User: Proline, with a phenylalanine before it and asparagine, glycine and tyrosine after it, marks the site to be bound on a DUF4298 domain-containing protein from Neobacillus.
The target's sequence: MEQIIQFDNQLMEKILILEEECQKLSEQFKLQFQTEFQQGQSLSIDVVRLRKGKEASSDDLFEEDYESFIEIGLEHDGEYFPNGYIPLWKCKCEWLQKTGYLTCREIDDIKKTLTALLNEMVEDYGQETP
The starting 75-residue minibinder, the first baseline: VRPRAKVSEEEFEKALELARERYREVYGVSDEELERIVEEVRREYRARGGKFPYSNDPRVRRLIRPLFRALIRLR

Backbone model:
Amino acid sequence: MEQIIQFDNQLMEKILILEEECQKLSEQFKLQFQTEFQQGQSLSIDVVRLRKGKEASSDDLFEEDYESFIEIGLEHDGEYFPNGYIPLWKCKCEWLQKTGYLTCREIDDIKKTLTALLNEMVEDYGQETP
Amino acid sequence: VRPRAKVSEEEFEKALELARERYREVYGVSDEELERIVEEVRREYRARGGKFPYSNDPRVRRLIRPLFRALIRLR
């Protein structure tokens, strides 16, 4: 992840676009892969936004302890098991200085990471071969 | 935010032992390396209050996968 110390409107817009594109990508991959899993298994892929461990919105993206990431997991018989996190943006405040951490990955690199993870999940969890 | 599955300590340790043995069989890691990976998984489990663990470290993730399979088989 790239370290950032200058917080401006260009950075804000870049993060907003990244999070939105990742949400669209997450929805596409969920539809593409959902049929690869068995009955009682439900694939979950979403952009999650947290601040201090609690749900946040993109309005908070420059606030202390904000983080956003793609969360990948599997619901099995009503219980959720996380299987992947792809960090996007994190904001921290240390010594009265805000420091940001932005993914170095382009959207195409995120696609490759998601594809690799989901293929592994299908191999590991998607089939109960008798 | 979707809450992770809660796993009792008894279930967790039983599943972890099965996953540990599977990891040793499949991967040629030293006992030292295996114990570091196992302890990282325990730390994550305890840090999350007994919820099913996860890590972005590929070596640790390779243990978490058979942990999931072992847990499902025990239930």
What does a binder face there?

Reply: Pro82 lies on a strand with Phe81, Asn83, Gly84 and Tyr85. Nearby strands carry the acids Glu71, Glu75 and Glu79, and a helix adds Glu120, Glu123, Asp124 and Tyr125. So the site mixes rings with negative charge. All structures and binding outcomes here come from a prediction model, not from experiments. The starting binder can't be placed on the target with any confidence.

User: Gain, loss or no change from A5P + N56E, both in binder loops?

Reply: A loss is predicted for A5P + N56E. Neither the baseline nor the candidate docks reliably, so no contact explains it. Proline is more rigid than alanine, and glutamate brings a negative charge that asparagine lacks, but neither mutation can be singled out. The baseline stays.

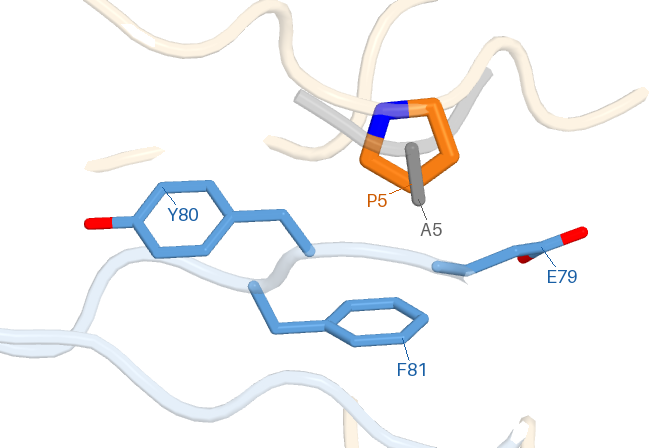
A5P on the binder, with the old side chain in gray, the new one in orange, and target residues Glu79, Tyr80 and Phe81 in blue. Throughout, dashed lines are the polar contacts of just the one model drawn; a bond that most other predictions lack is treated as absent in the text.

User: Is R2I + L71K harmful or helpful to the complex with the target? Position 2 is in the N-terminal loop, 71 in helix 3.

Reply: R2I + L71K is predicted to be harmful. One mutation removes a positive charge and the other adds one. Losing the charge at position 2 may hurt near so many acids, but the pair isn't separated, and there is still no dependable pose to check against. The baseline is unchanged.

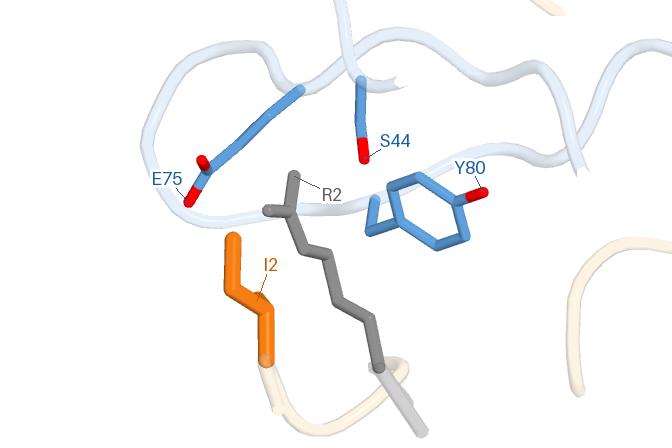
R2I on the binder, with target residues Ser44, Glu75 and Tyr80.

User: Would F52W + Y54P + N56Q, all in one loop, disrupt binding to the target?

Reply: Yes, F52W + Y54P + N56Q is predicted to disrupt binding. Tryptophan keeps an aromatic ring at 52, while proline removes one at 54, which is a possible cost beside a target rich in rings. That is only an inference, since neither design has a trustworthy pose and the three mutations come together. The baseline stays.

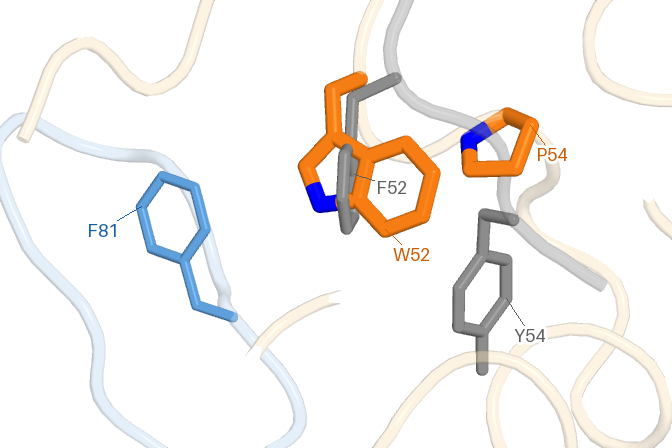
F52W and Y54P, with the old binder laid onto the new pose, and target residue Phe81.

User: If V26K + R65N + L67F were made, would binding to the target suffer? Position 26 is in helix 1, the other two in helix 3.

Reply: No, V26K + R65N + L67F is predicted to improve binding by a large margin, and the binder now has a confident pose. Lys26 forms a salt bridge with the target's Asp124. Asn65 hydrogen-bonds to Asn83 and Tyr125 and lies against Asp124 and Tyr125. Phe67 makes no lasting contact. A positive charge facing an acid plausibly helps, though the credit can't be divided. All three mutations carry forward into the new baseline.

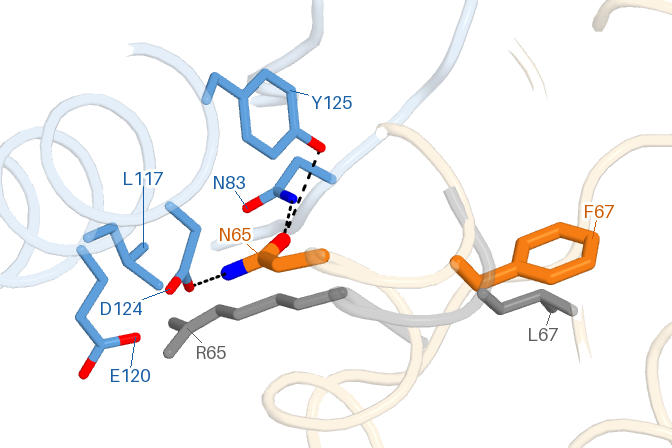
R65N and L67F in helix 3, with target residues Asn83, Leu117, Glu120, Asp124 and Tyr125.

User: Gain, loss or no change from R4G + P53D, again in loops?

Reply: A large loss is predicted for R4G + P53D. In the baseline, Arg4 rests against the target's Pro82, and Pro53 just grazes it. The candidate no longer settles into a reliable pose. Glycine has no side chain to cover Pro82, which may be part of the problem, but P53D could contribute too. The baseline stays.

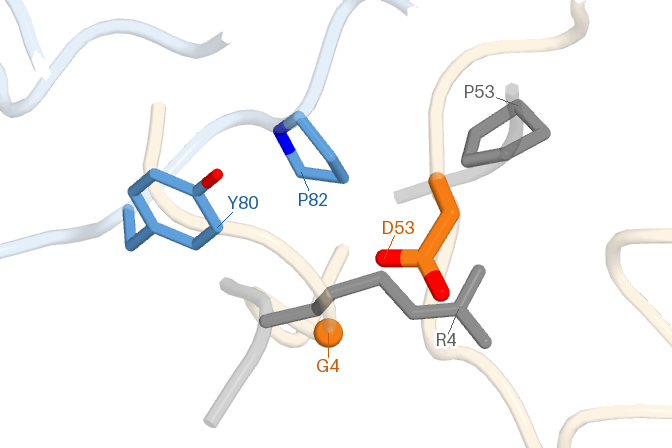
R4G and P53D, with the candidate laid onto the earlier design's pose, and target residues Tyr80 and Pro82.

User: Is F52Y harmful or helpful to the complex with the target?

Reply: F52Y is predicted to be helpful. Phe52 already lies against the target's Phe81 and Pro82. Tyr52 keeps both contacts and adds a hydrogen bond to Tyr125. Elsewhere, Arg2 gains a hydrogen bond to Ser44, and Arg61 gains bonds to Asn83. The likely reason is that tyrosine keeps the ring and adds a polar hydroxyl. F52Y joins the baseline.

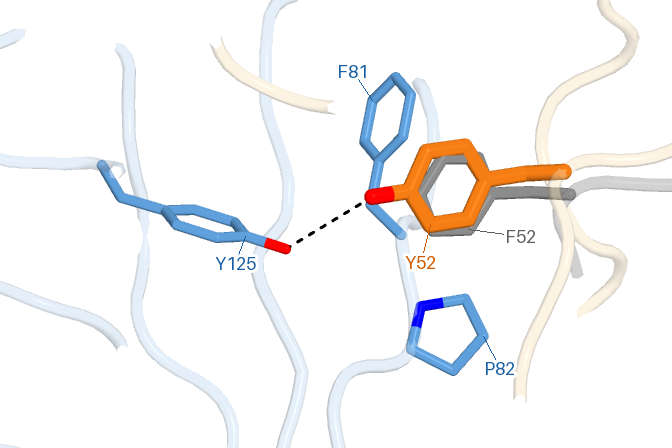
F52Y on the binder, with target residues Phe81, Pro82 and Tyr125.

User: Would R48A, in helix 2, disrupt binding to the target?

Reply: No, R48A is predicted to enhance binding. The contacts don't say why: neither Arg48 nor Ala48 holds onto the target, and the one change elsewhere is a lost hydrogen bond from Arg61 to Asn83. R48A is carried forward all the same.

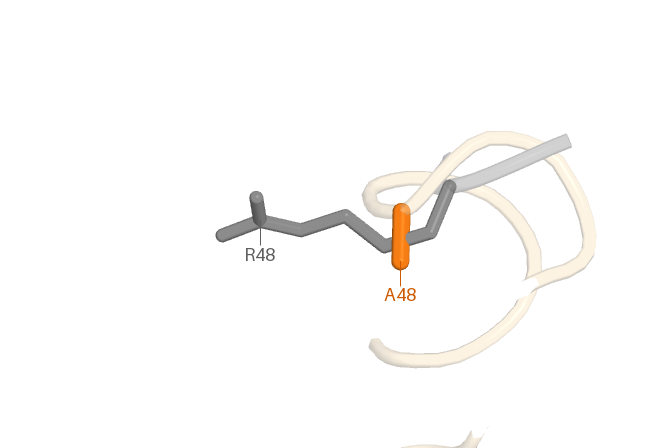
R48A on the binder, where no target residue is close enough to be drawn.

User: If R69I were made in helix 3, would binding to the target suffer?

Reply: Yes, binding is predicted to suffer with R69I. Arg69 forms a salt bridge with the target's Glu128, while Ile69 leans on Tyr125 and Glu128 instead. Asn65 gains a hydrogen bond to Asp124, but three more salt bridges vanish: Arg22 to Asp124, Lys26 to Glu123 and Arg62 to Glu120. Losing that many charge pairs probably outweighs the new greasy contact. The baseline keeps Arg69.

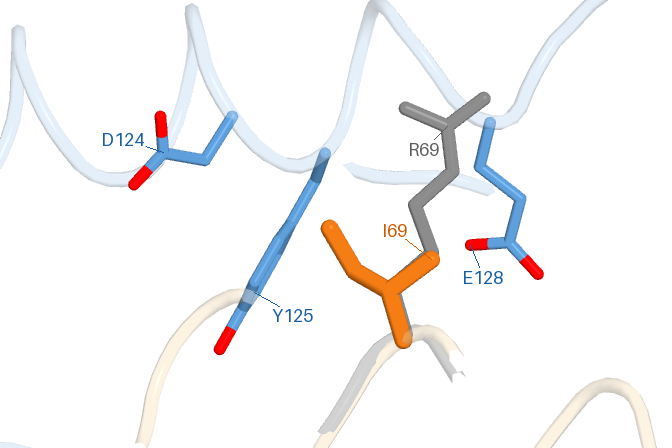
R69I on the binder, with target residues Asp124, Tyr125 and Glu128.

User: Gain, loss or no change from P66A, also in helix 3?

Reply: A gain is predicted for P66A. Pro66 sits against the target's Asp124, and Ala66 only brushes it. Meanwhile, the neighboring Asn65 gains a hydrogen bond to Tyr125, and Tyr54 loses one to Glu71. The smaller side chain may leave Asn65 freer to make its bond. P66A enters the baseline.

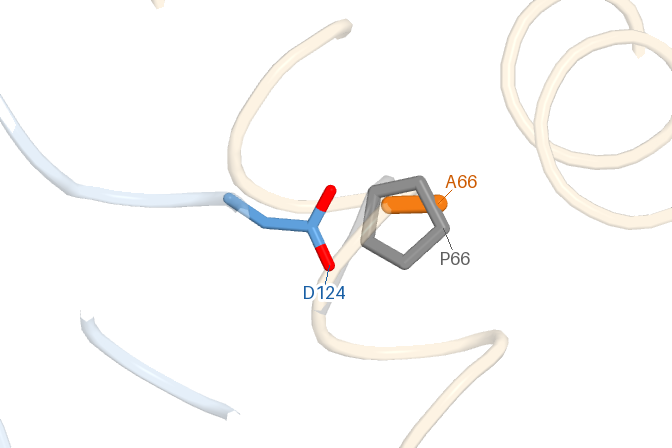
P66A on the binder, with target residue Asp124.

User: Is A66R harmful or helpful to the complex with the target?

Reply: A66R is predicted to be very harmful. Arg66 does gain a salt bridge with the target's Asp124. But Arg62 loses both its packing and its salt bridge with Glu120, and Asn65 loses its hydrogen bond to Tyr125. The large side chain probably disturbs neighbors that were already well used. The baseline keeps Ala66.

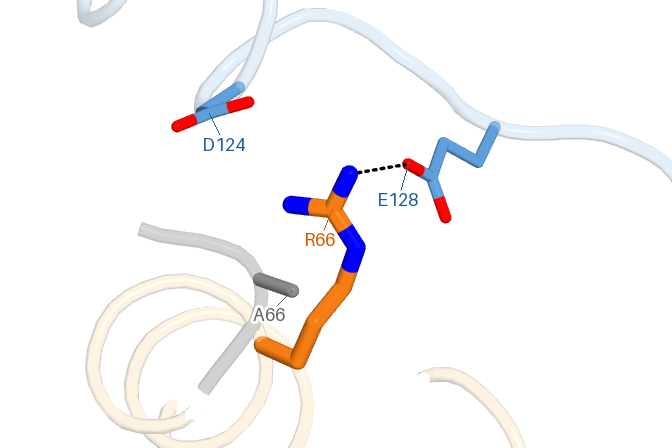
A66R on the binder, with target residues Asp124 and Glu128.

User: Would R4Q disrupt binding to the target?

Reply: No, binding is predicted to be about the same with R4Q. Gln4 lies against the target's Pro82 just as Arg4 does, so that contact doesn't seem to need the charge. Arg2 gains packing on Glu75 and Pro3 a backbone-to-backbone hydrogen bond with Tyr80, while Arg69 loses a hydrogen bond to the backbone of Asp124. With no clear advantage, R4Q is not carried forward.

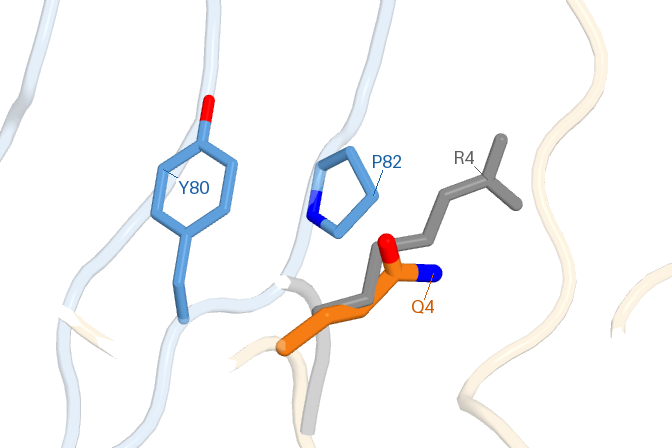
R4Q on the binder, with target residues Tyr80 and Pro82.

User: If N56E + R69L were made, one in a loop and one in helix 3, would binding to the target suffer?

Reply: No, binding is predicted to improve with N56E + R69L. Asn56 gives up its packing on the target's Tyr85 and a hydrogen bond to that residue's backbone, and Glu56 makes no lasting contact. Arg69 gives up its contacts with Asp124 and Glu128, and Leu69 lies against Tyr125. Lys26 also loses its salt bridge with Glu123, and Arg61 its packing on Asn83. In return, Val1 reaches Phe69, and Arg2 packs on Glu71 and bonds to it through its backbone. Greasy leucine plausibly suits the tyrosine ring, but the pair shares the credit. Both mutations join the baseline.

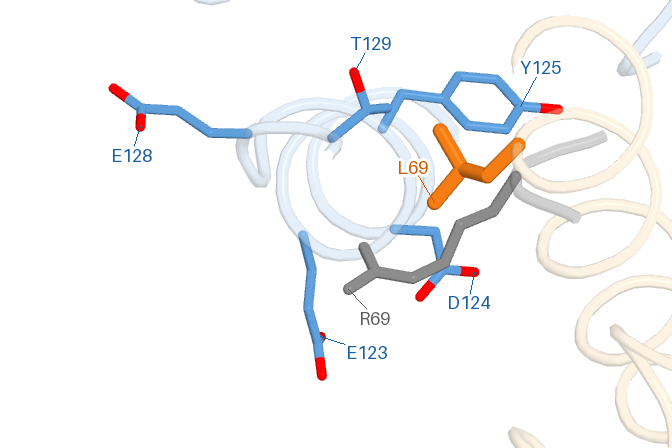
R69L on the binder, with target residues Glu123, Asp124, Tyr125, Glu128 and Thr129.

User: Gain, loss or no change from L69I?

Reply: Essentially no change is predicted for L69I. Both side chains pack against the target's Tyr125, and they are alike in size and greasiness, which probably explains the tie. Phe68 does lose its contact with His76. The baseline keeps Leu69.

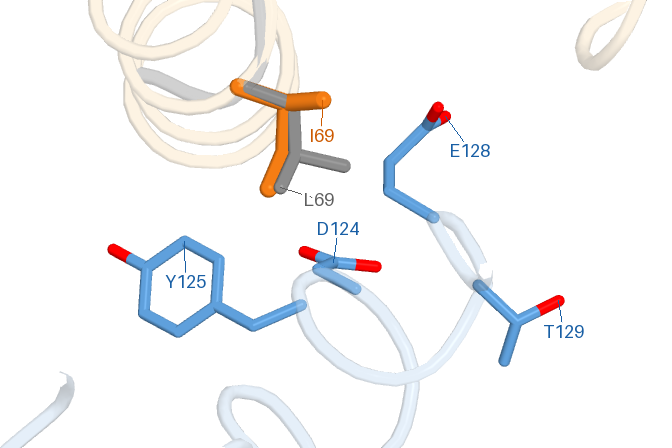
L69I on the binder, with target residues Asp124, Tyr125, Glu128 and Thr129.

User: Is E56N, which restores the original asparagine, harmful or helpful to the complex with the target?

Reply: E56N is predicted to be very harmful. Yet Glu56 touches nothing lastingly, and Asn56 merely skims the target's Tyr85. Arg61 loses packing on Glu120, and Phe68 loses His76. Those contacts don't account for so large a drop. What the test does isolate is a strong preference for glutamate at 56 once Leu69 is present. The baseline stays.

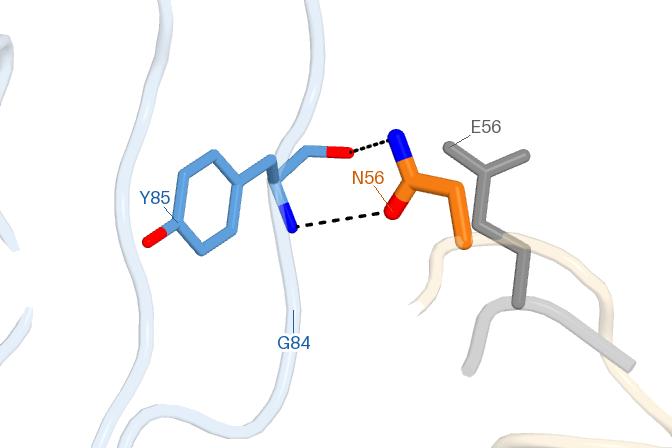
E56N on the binder, with target residues Gly84 and Tyr85.

User: Would R2K + R4E disrupt binding to the target?

Reply: Yes, R2K + R4E is predicted to disrupt binding severely, with no reliable pose left. In the baseline, Arg2 forms a salt bridge with the target's Glu75, packs on Glu71 and Tyr80, and hydrogen-bonds to Glu71 through its backbone. Arg4 covers Pro82. Lysine keeps the positive charge, whereas glutamate reverses it near acids, so R4E is the likelier culprit, though that isn't isolated. The baseline stays.

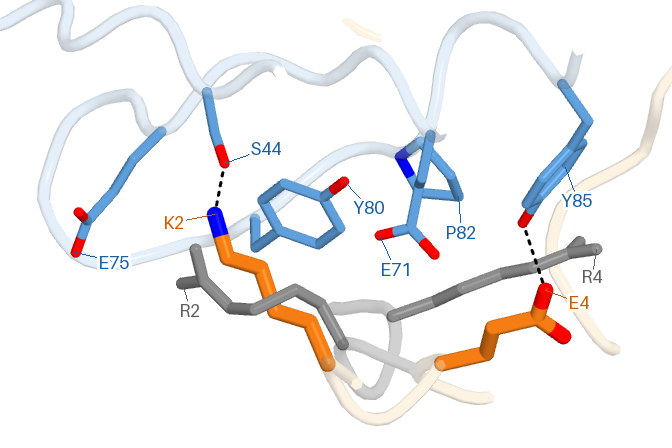
R2K and R4E on the binder, with target residues Ser44, Glu71, Glu75, Tyr80, Pro82 and Tyr85.

User: If R4L + A5F were made, would binding to the target suffer?

Reply: Yes, binding is predicted to suffer greatly with R4L + A5F, and the confident pose is lost. Arg4 rests on the target's Pro82, while Ala5 packs against Glu79 and Phe81 and shares a backbone-to-backbone hydrogen bond with Tyr80. Phenylalanine is far bulkier than alanine and may not fit there, but R4L could also matter. The baseline stays.

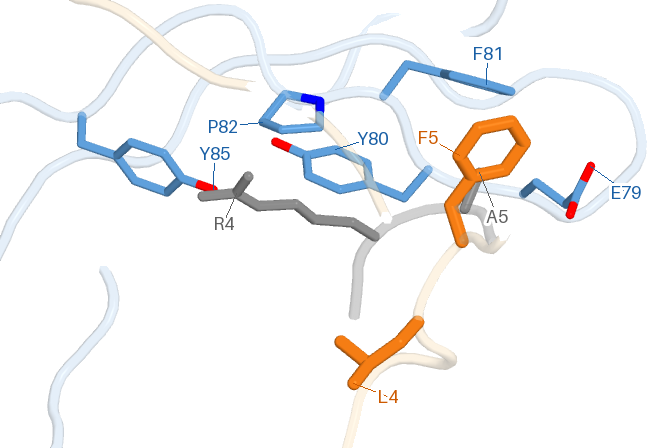
R4L and A5F, with the candidate laid onto the earlier design's pose, and target residues Glu79, Tyr80, Phe81, Pro82 and Tyr85.

User: Which design comes out on top, and what does it carry?

Reply: The best is the baseline that holds V26K, R48A, F52Y, N56E, R65N, P66A, L67F and R69L. It is predicted to be far better than the start, with a confident interface.
The final sequence: VRPRAKVSEEEFEKALELARERYREKYGVSDEELERIVEEVRREYRAAGGKYPYSEDPRVRRLINAFFLALIRLR

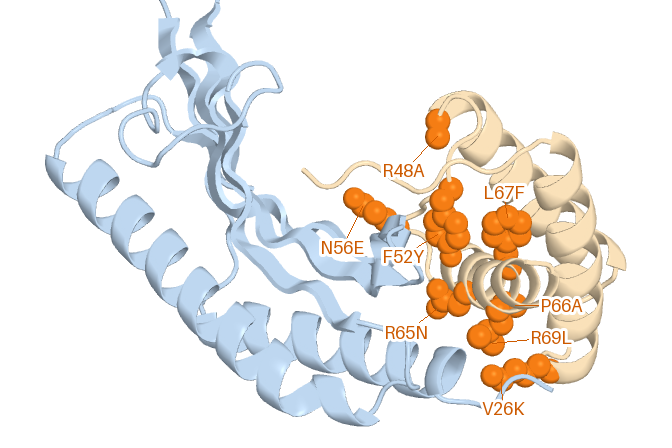
The whole final complex, target in pale blue and binder in pale orange, with the side chains that differ from the start as orange spheres.

User: So what does this target want from a binder?

Reply: The predictions favor two patches working together. On helix 3, Arg61 and Arg62 meet the target's acids at Glu120, Glu123 and Asp124, with Lys26 from helix 1 adding a salt bridge to Asp124. Asn65 supplies polar contacts to Asn83, Asp124 and Tyr125, and Phe68 fills in among Leu74, His76, Phe81 and Tyr125. Of these, Arg61, Arg62 and Phe68 were never varied, so their importance is inferred from contacts alone.

In the loops, Tyr52 and Tyr54 lie along the stretch from Phe81 to Tyr85, and an aromatic with a hydroxyl is favored at 52. Arg2 pairs with Glu75. Position 4 needs a side chain that can cover Pro82, and arginine and glutamine serve about equally.

Keep position 66 small: alanine is favored over both proline and arginine. At 69, leucine and isoleucine are equivalent against Tyr125 when Glu56 is present, but isoleucine was worse than arginine when Asn56 was there, so choose 56 and 69 together. Be wary of glycine, glutamate or leucine at 4, and of proline or phenylalanine at 5. Each appeared only in a losing combination, so the suspicion is reasonable but unproven. Finally, an added salt bridge is no guarantee of a gain, as A66R shows, if it costs the contacts beside it.